User: The target is the FimD/PapC C-terminal domain-containing protein from Enterobacteriaceae, possibly just one domain of it. Where does this 71-residue minibinder sit on it?

Target: MADFNTRVGRRVLMTLLYRGLPVPFGAEAKLKEGGSGIVGDDGQVYLTGVPEEGEISVAWSGAKQCTVHYHLAEQPEGASIIMQEEECH

Starting design: MSEFEEVFEVIKEEGDGSDKAYNTAIVILLQLIDEGYDREYVEEPMRKFRKVLTPEQMKRLEERVEEFLNR

Folding the sequences together gives this model.
């Protein structure tokens, strides 16, 4: 069994907080592995291909503002989206 | 885009007219637009969202999309 074929990333609806407040609408969240998403309302962003743990760089106002260090919580199998709140430092 | 349809199932499970359904819908649209999908491609997702969001949520969704496109 080739382990490279089992690194299917997860789908995550992540809520990003910076200094206790939602990250602003329009911010860009980038996975170290290359995927990205745009922050909508209430600090939420949708990311796909997300590894079980890693880093997300979050940028707005033309510059990187903070980094998320995350570890995905265990979820039931299937097509469920992981919903998880993270602090961005 | 088959992965969009899987996420849309989650929106339906979050409940018609819920705040979670709205919040999920906007982040999916923003991701599609950021990936370079044109406005005509996002019209089908918008049609599906009208079936599960309130008229007020749809208006807010459209306003946020316009805001992002004009940034």
């Amino acid at each position: 069994m080739a382990d490279f074929n089992t690194r299917v990333g997860r789908r995550v609806l992540m809520t990003l907080l910076y200094r206790g407040l939602p990250v602003p609408f329009g911010a860009e969240a980038k996975l170290k592995e290359g995927g990205s998403g745009i922050v909508g309302d209430d600090g939420q962003v949708y990311l796909t291909g997300v590894p079980e743990e890693g880093e997300i760089s979050v940028a707005w106002s033309g510059a990187k503002q903070c980094t998320v260090h995350y570890h995905l919580a265990e979820q039931p199998e299937g097509a469920s989206i992981i919903m998880q709140e993270e602090e961005c430092h | 885009m088959s992965e969009f349809e899987e996420v849309f199932e989650v929106i339906k499970e979050e409940g018609d007219g819920s705040d979670k359904a709205y919040n999920t819908a906007i982040v999916i649209l923003l991701q599609l637009i950021d990936e370079g999908y044109d406005r005509e491609y996002v019209e089908e997702p918008m049609r599906k969202f009208r079936k599960v969001l309130t008229p007020e949520q749809m208006k807010r969704l459209e306003e946020r999309v316009e805001e992002f496109l004009n940034r």

Reply: The binder's helices lie against strands and loops that present a hydrophobic surface, including target Phe25, Ile38 and Tyr46, along with charged Arg11, Asp41 and Asp42. Every structure, gain, loss and neutral effect here is computed, not measured.

User: What happens on mutating the binder's aspartate 19 to arginine and proline 45 to methionine?

Reply: The pair is predicted to be advantageous, and this design becomes the running best. On helix 2, Asp19 has no lasting partner, whereas Arg19 forms a salt bridge with target Asp42. Position 45 stays off the interface, though methionine may suit helix 3 better than proline. Either mutation could be responsible.

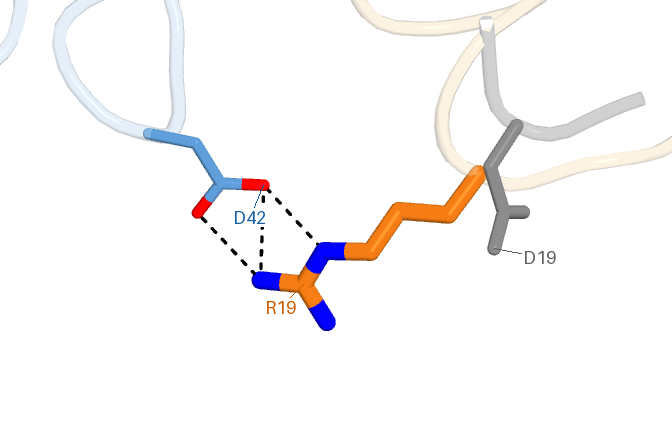
Aspartate 19 to arginine is shown near target Asp42, with the old side chain gray, the new one orange and the target blue. Only one of the repeated predictions is pictured each time, with dashes for its possible hydrogen bonds; the text counts only contacts that most of the models share.

User: And isoleucine 26 to leucine on top of that?

Reply: This is also predicted to be advantageous and joins the running best. Ile26, on helix 2, only grazes the target, while Leu26 rests against target Gly40 and Asp41. Moving the branch point outward probably improves the fit.

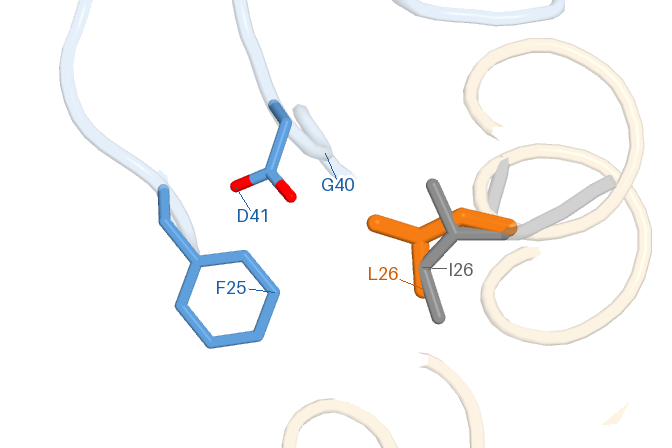
Isoleucine 26 to leucine is shown with target Phe25, Gly40 and Asp41.

User: What about arginine 60 to lysine?

Reply: It is predicted to be tolerated, leaving the running best unchanged. Arg60 on helix 4 forms a salt bridge with target Asp41, which lysine hardly reaches. Keeping a positive charge nearby may be enough.

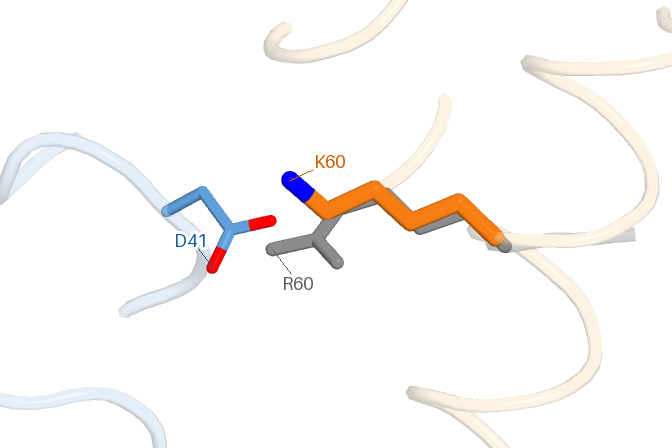
Arginine 60 to lysine is shown beside target Asp41.

User: Glutamate 6 to lysine, with arginine 64 to histidine?

Reply: Together they are predicted to be severely damaging. On helix 1, Glu6 pairs with target Arg11 and hydrogen bonds to target Ser80; lysine instead puts like charges together. On helix 4, His64 still meets target Phe25 but trades a salt bridge to target Asp41 for a hydrogen bond. Both plausibly worsen the charge match.

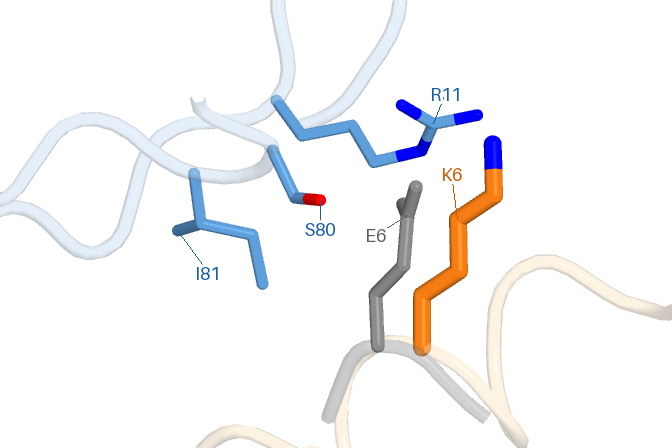
Glutamate 6 to lysine is shown with target Arg11, Ser80 and Ile81.

User: How does arginine 64 to phenylalanine fare alone?

Reply: The mutation is predicted to be damaging. The ring keeps contact with target Phe25 but cannot form the salt bridge to target Asp41, and binder Tyr22 loses that aspartate too. Arginine seems useful for offering both packing and charge.

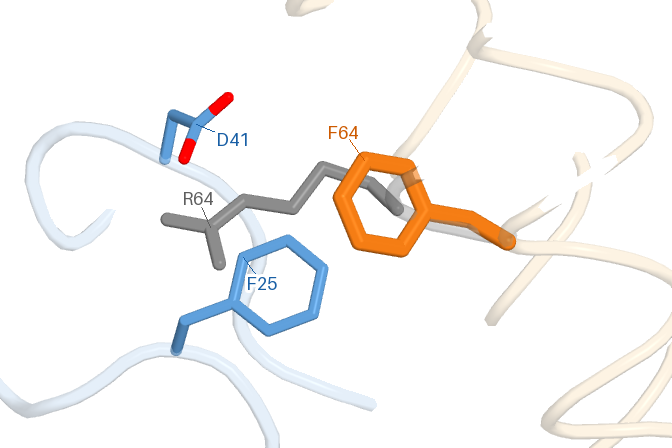
Arginine 64 to phenylalanine is shown with target Phe25 and Asp41.

User: What of tyrosine 22 to tryptophan plus valine 27 to glutamine?

Reply: This design is predicted to be highly damaging. In the running best, these helix 2 residues both engage the target: Tyr22 hydrogen bonds to its Asp41, and Val27 nestles against its Gln44, Val45 and Tyr46. The mutant cannot be placed reliably, so there are no new contacts to interpret.

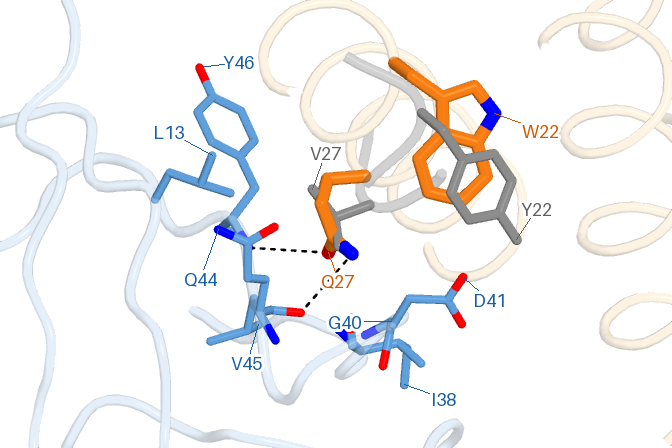
Tyrosine 22 to tryptophan and valine 27 to glutamine are shown with target residues including Asp41, Gln44, Val45 and Tyr46.

User: Lysine 20 to leucine?

Reply: Leucine here is predicted to be damaging. Unlike Lys20, which has no steady partner, it reaches from helix 2 to target Met83. However, binder Glu3 and Glu6 lose hydrogen bonds to target Arg11 and Ser80, so the new contact may come at the cost of shifting helix 1.

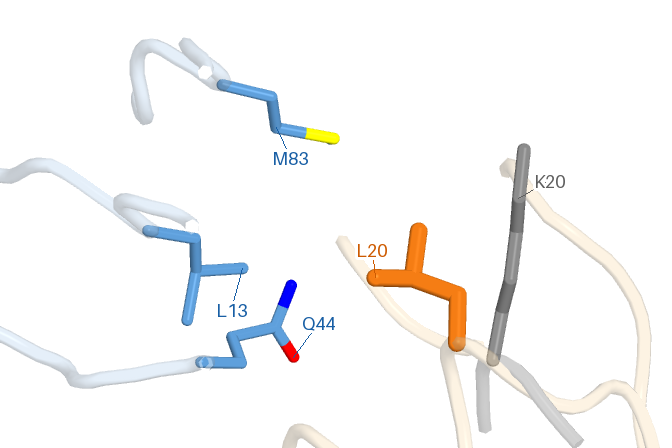
Lysine 20 to leucine is shown with target Leu13, Gln44 and Met83.

User: What does valine 27 to leucine do?

Reply: It is predicted to be strongly damaging. Leucine meets the same target residues as valine, Gln44, Val45 and Tyr46, but contacts rearrange elsewhere, and binder Glu3 and Glu6 again lose their hydrogen bonds. The space against this strand may be too tight for a larger side chain.

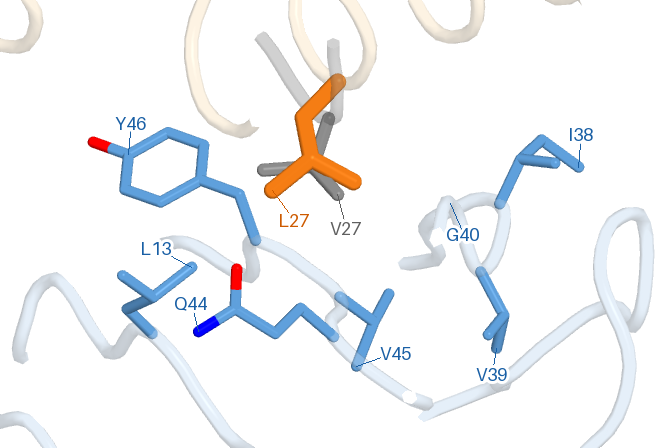
Valine 27 to leucine is shown with target residues including Gln44, Val45 and Tyr46.

User: And glutamate 3 to glutamine with glutamate 14 to arginine?

Reply: These helix 1 mutations are predicted to be damaging together. Gln3 loses the backbone hydrogen bond that Glu3 makes with target Arg11, while Arg14 leans on target Met83, which Glu14 only brushes. The loss may outweigh the gain, but neither mutation is isolated.

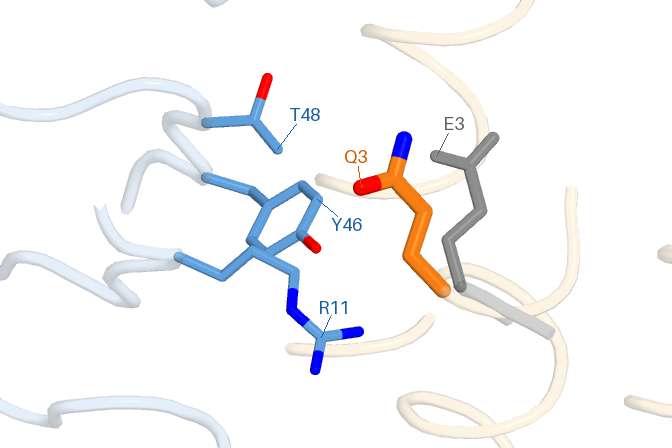
Glutamate 3 to glutamine is shown with target Arg11, Tyr46 and Thr48.

User: Isoleucine 28 to glutamine, with arginine 60 to tyrosine?

Reply: The combination is predicted to be damaging. Gln28 on helix 2 still touches target Tyr46, but is more polar than isoleucine, and binder Gln31 loses its hydrogen bond to that tyrosine's backbone. Tyr60 gives up the salt bridge to target Asp41 and, unlike lysine, the charge too. Either change could matter.

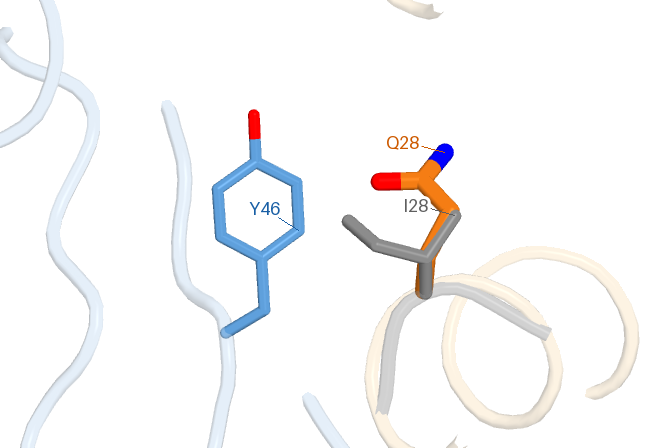
Isoleucine 28 to glutamine is shown beside target Tyr46.

User: How about valine 10 to methionine?

Reply: Methionine is predicted to be damaging. It keeps valine's contacts from helix 1 to target Ile81 and Met83 and adds target Leu13. Yet binder Glu6 and Gln31 lose hydrogen bonds to target Ser80 and Tyr46, suggesting that the extra length disturbs the surrounding fit.

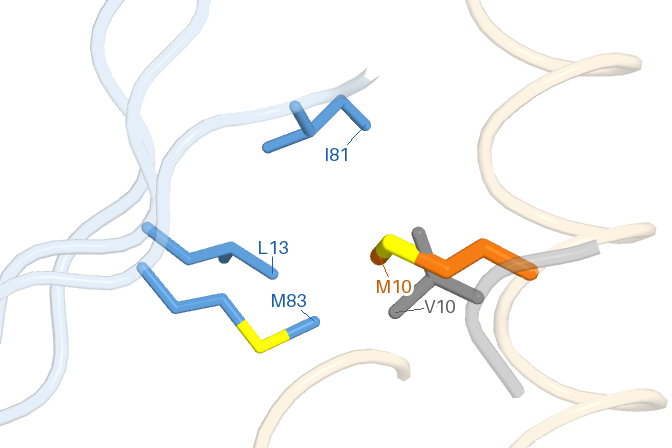
Valine 10 to methionine is shown with target Leu13, Ile81 and Met83.

User: Glutamate 3 to aspartate and asparagine 23 to histidine?

Reply: This pairing is predicted to be very damaging. The shorter Asp3 lacks the backbone hydrogen bond with target Arg11. On helix 2, His23 preserves asparagine's contacts with target Asp41 and Asp42, but binder Arg19 loses its salt bridge to the latter. The ring may crowd that loop, though its share of the damage is unknown.

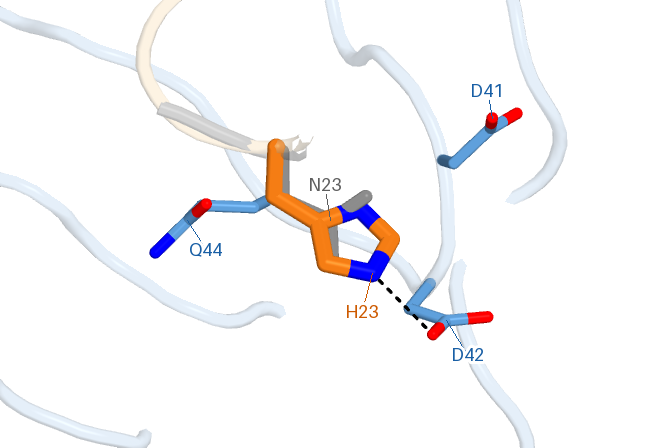
Asparagine 23 to histidine is shown with target Asp41, Asp42 and Gln44.

User: What follows from tyrosine 22 to glutamate?

Reply: That is predicted to be severely damaging. Tyrosine lies against target Asp41 and hydrogen bonds to it, while glutamate holds no stable contact. Binder Arg60 also loses its salt bridge there. The acidic loop probably repels the added negative charge.

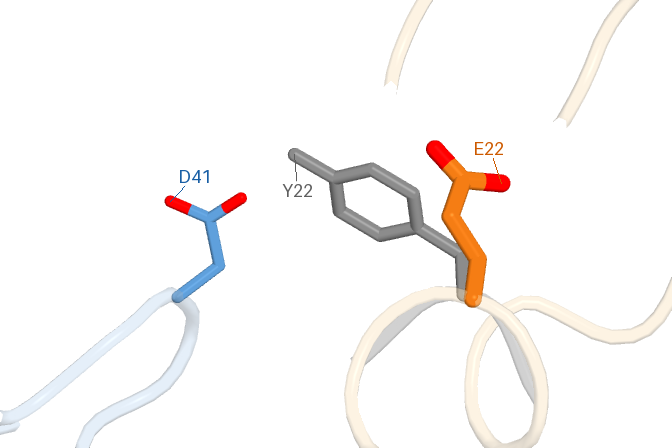
Tyrosine 22 to glutamate is shown beside target Asp41.

User: Valine 27 to tyrosine, plus phenylalanine 68 to tryptophan?

Reply: The design is predicted to be highly damaging. Of valine's partners, Tyr27 retains only target Tyr46, which binder Ile28 no longer reaches. On helix 4, Trp68 keeps target Ile38 and adds target Phe25 and Gly26. Crowding at position 27 would agree with the leucine result, but is not tested separately here.

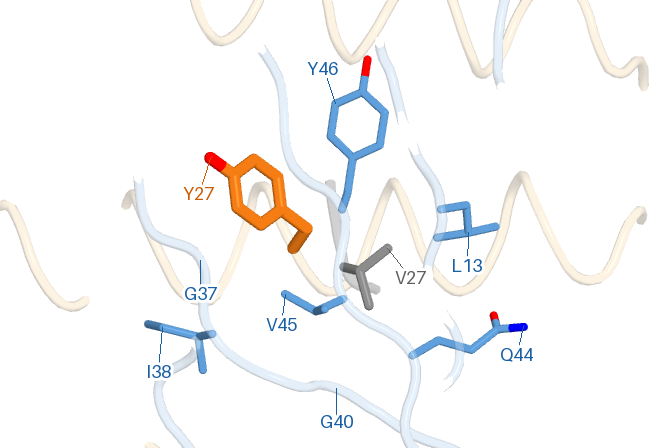
Valine 27 to tyrosine is shown with target residues including Ile38, Gln44, Val45 and Tyr46.

User: And phenylalanine 4 to tyrosine with asparagine 23 to valine?

Reply: They are predicted to be strongly damaging. Position 4, on helix 1, has no persistent target contact either way. Val23 touches target Asp41 and Gln44 but cannot supply asparagine's hydrogen bond to target Asp42, a plausible though unproven cause.

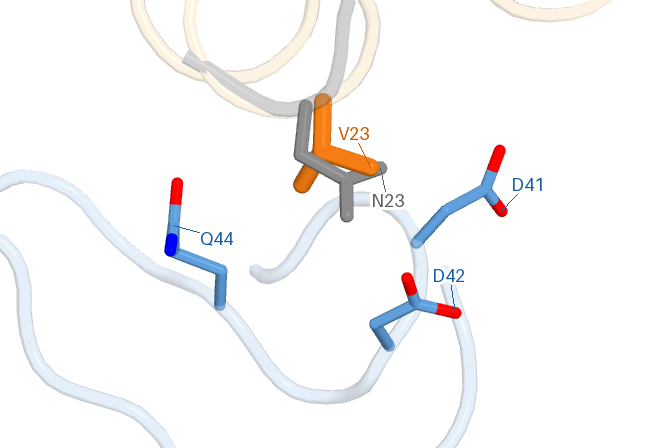
Asparagine 23 to valine is shown with target Asp41, Asp42 and Gln44.

User: What about phenylalanine 4 to leucine with glutamate 13 to arginine?

Reply: These are predicted to be advantageous, and both enter the running best. Neither helix 1 position steadily touches the target before or after, so their own contacts do not explain the gain. It may be indirect: binder Glu3 exchanges its backbone hydrogen bond with target Arg11 for packing there and a hydrogen bond to target Tyr46.

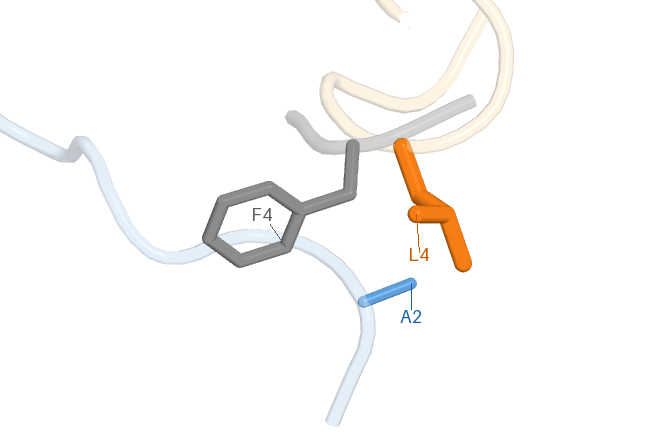
Phenylalanine 4 to leucine is shown with target Ala2.

User: Glutamate 6 to aspartate, with phenylalanine 68 to tryptophan?

Reply: The pair is predicted to be tolerated, with no clear change, so the running best stands. Asp6 keeps the salt bridge to target Arg11 but leaves target Ser80. Trp68 stays on target Ile38 while swapping target Phe25 for Gly26. Preserving an acid and an aromatic ring apparently suffices.

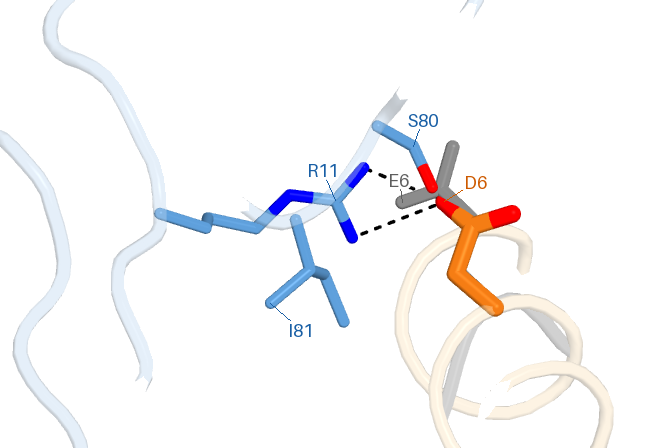
Glutamate 6 to aspartate is shown with target Arg11, Ser80 and Ile81.

User: Which design is best overall?

Reply: It combines aspartate 19 to arginine, proline 45 to methionine, isoleucine 26 to leucine, phenylalanine 4 to leucine and glutamate 13 to arginine. Together these are predicted to be strongly advantageous over the start, with a confidently modelled interface.

Best design: MSELEEVFEVIKREGDGSRKAYNTALVILLQLIDEGYDREYVEEMMRKFRKVLTPEQMKRLEERVEEFLNR

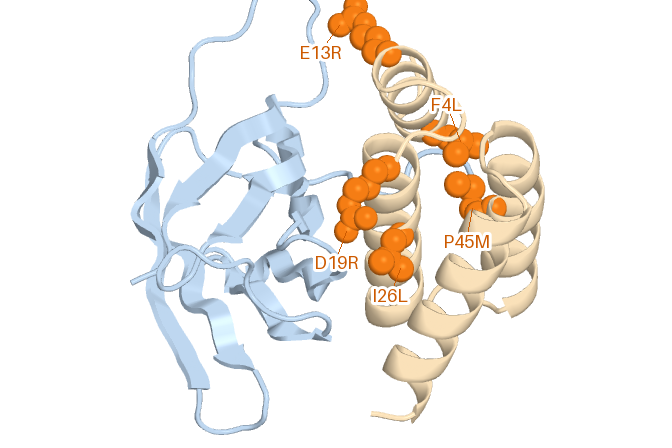
The whole complex is shown with the target pale blue, the binder pale orange and the side chains that differ from the start as orange spheres.

User: So what does this target want from a binder?

Reply: The predictions favor a close-fitting helix 2, with binder Leu26 against target Gly40, a small Val27 against the strand, and binder Ile28 and Gln31 on target Tyr46. Binder Leu30 and an aromatic residue at 68 cover target Ile38, while a compact Val10 meets target Ile81 and Met83.

Around target Asp41 and Asp42, they favor hydrogen bond donors, binder Tyr22 and Asn23, and positive charges at 19, 60 and 64. Target Arg11 is best matched by an acid at binder position 6, with Glu3 nearby.

They argue against enlarging binder positions 10 or 27, putting like charges opposite target Arg11 or Asp41, and gaining hydrophobic contact at the expense of existing hydrogen bonds.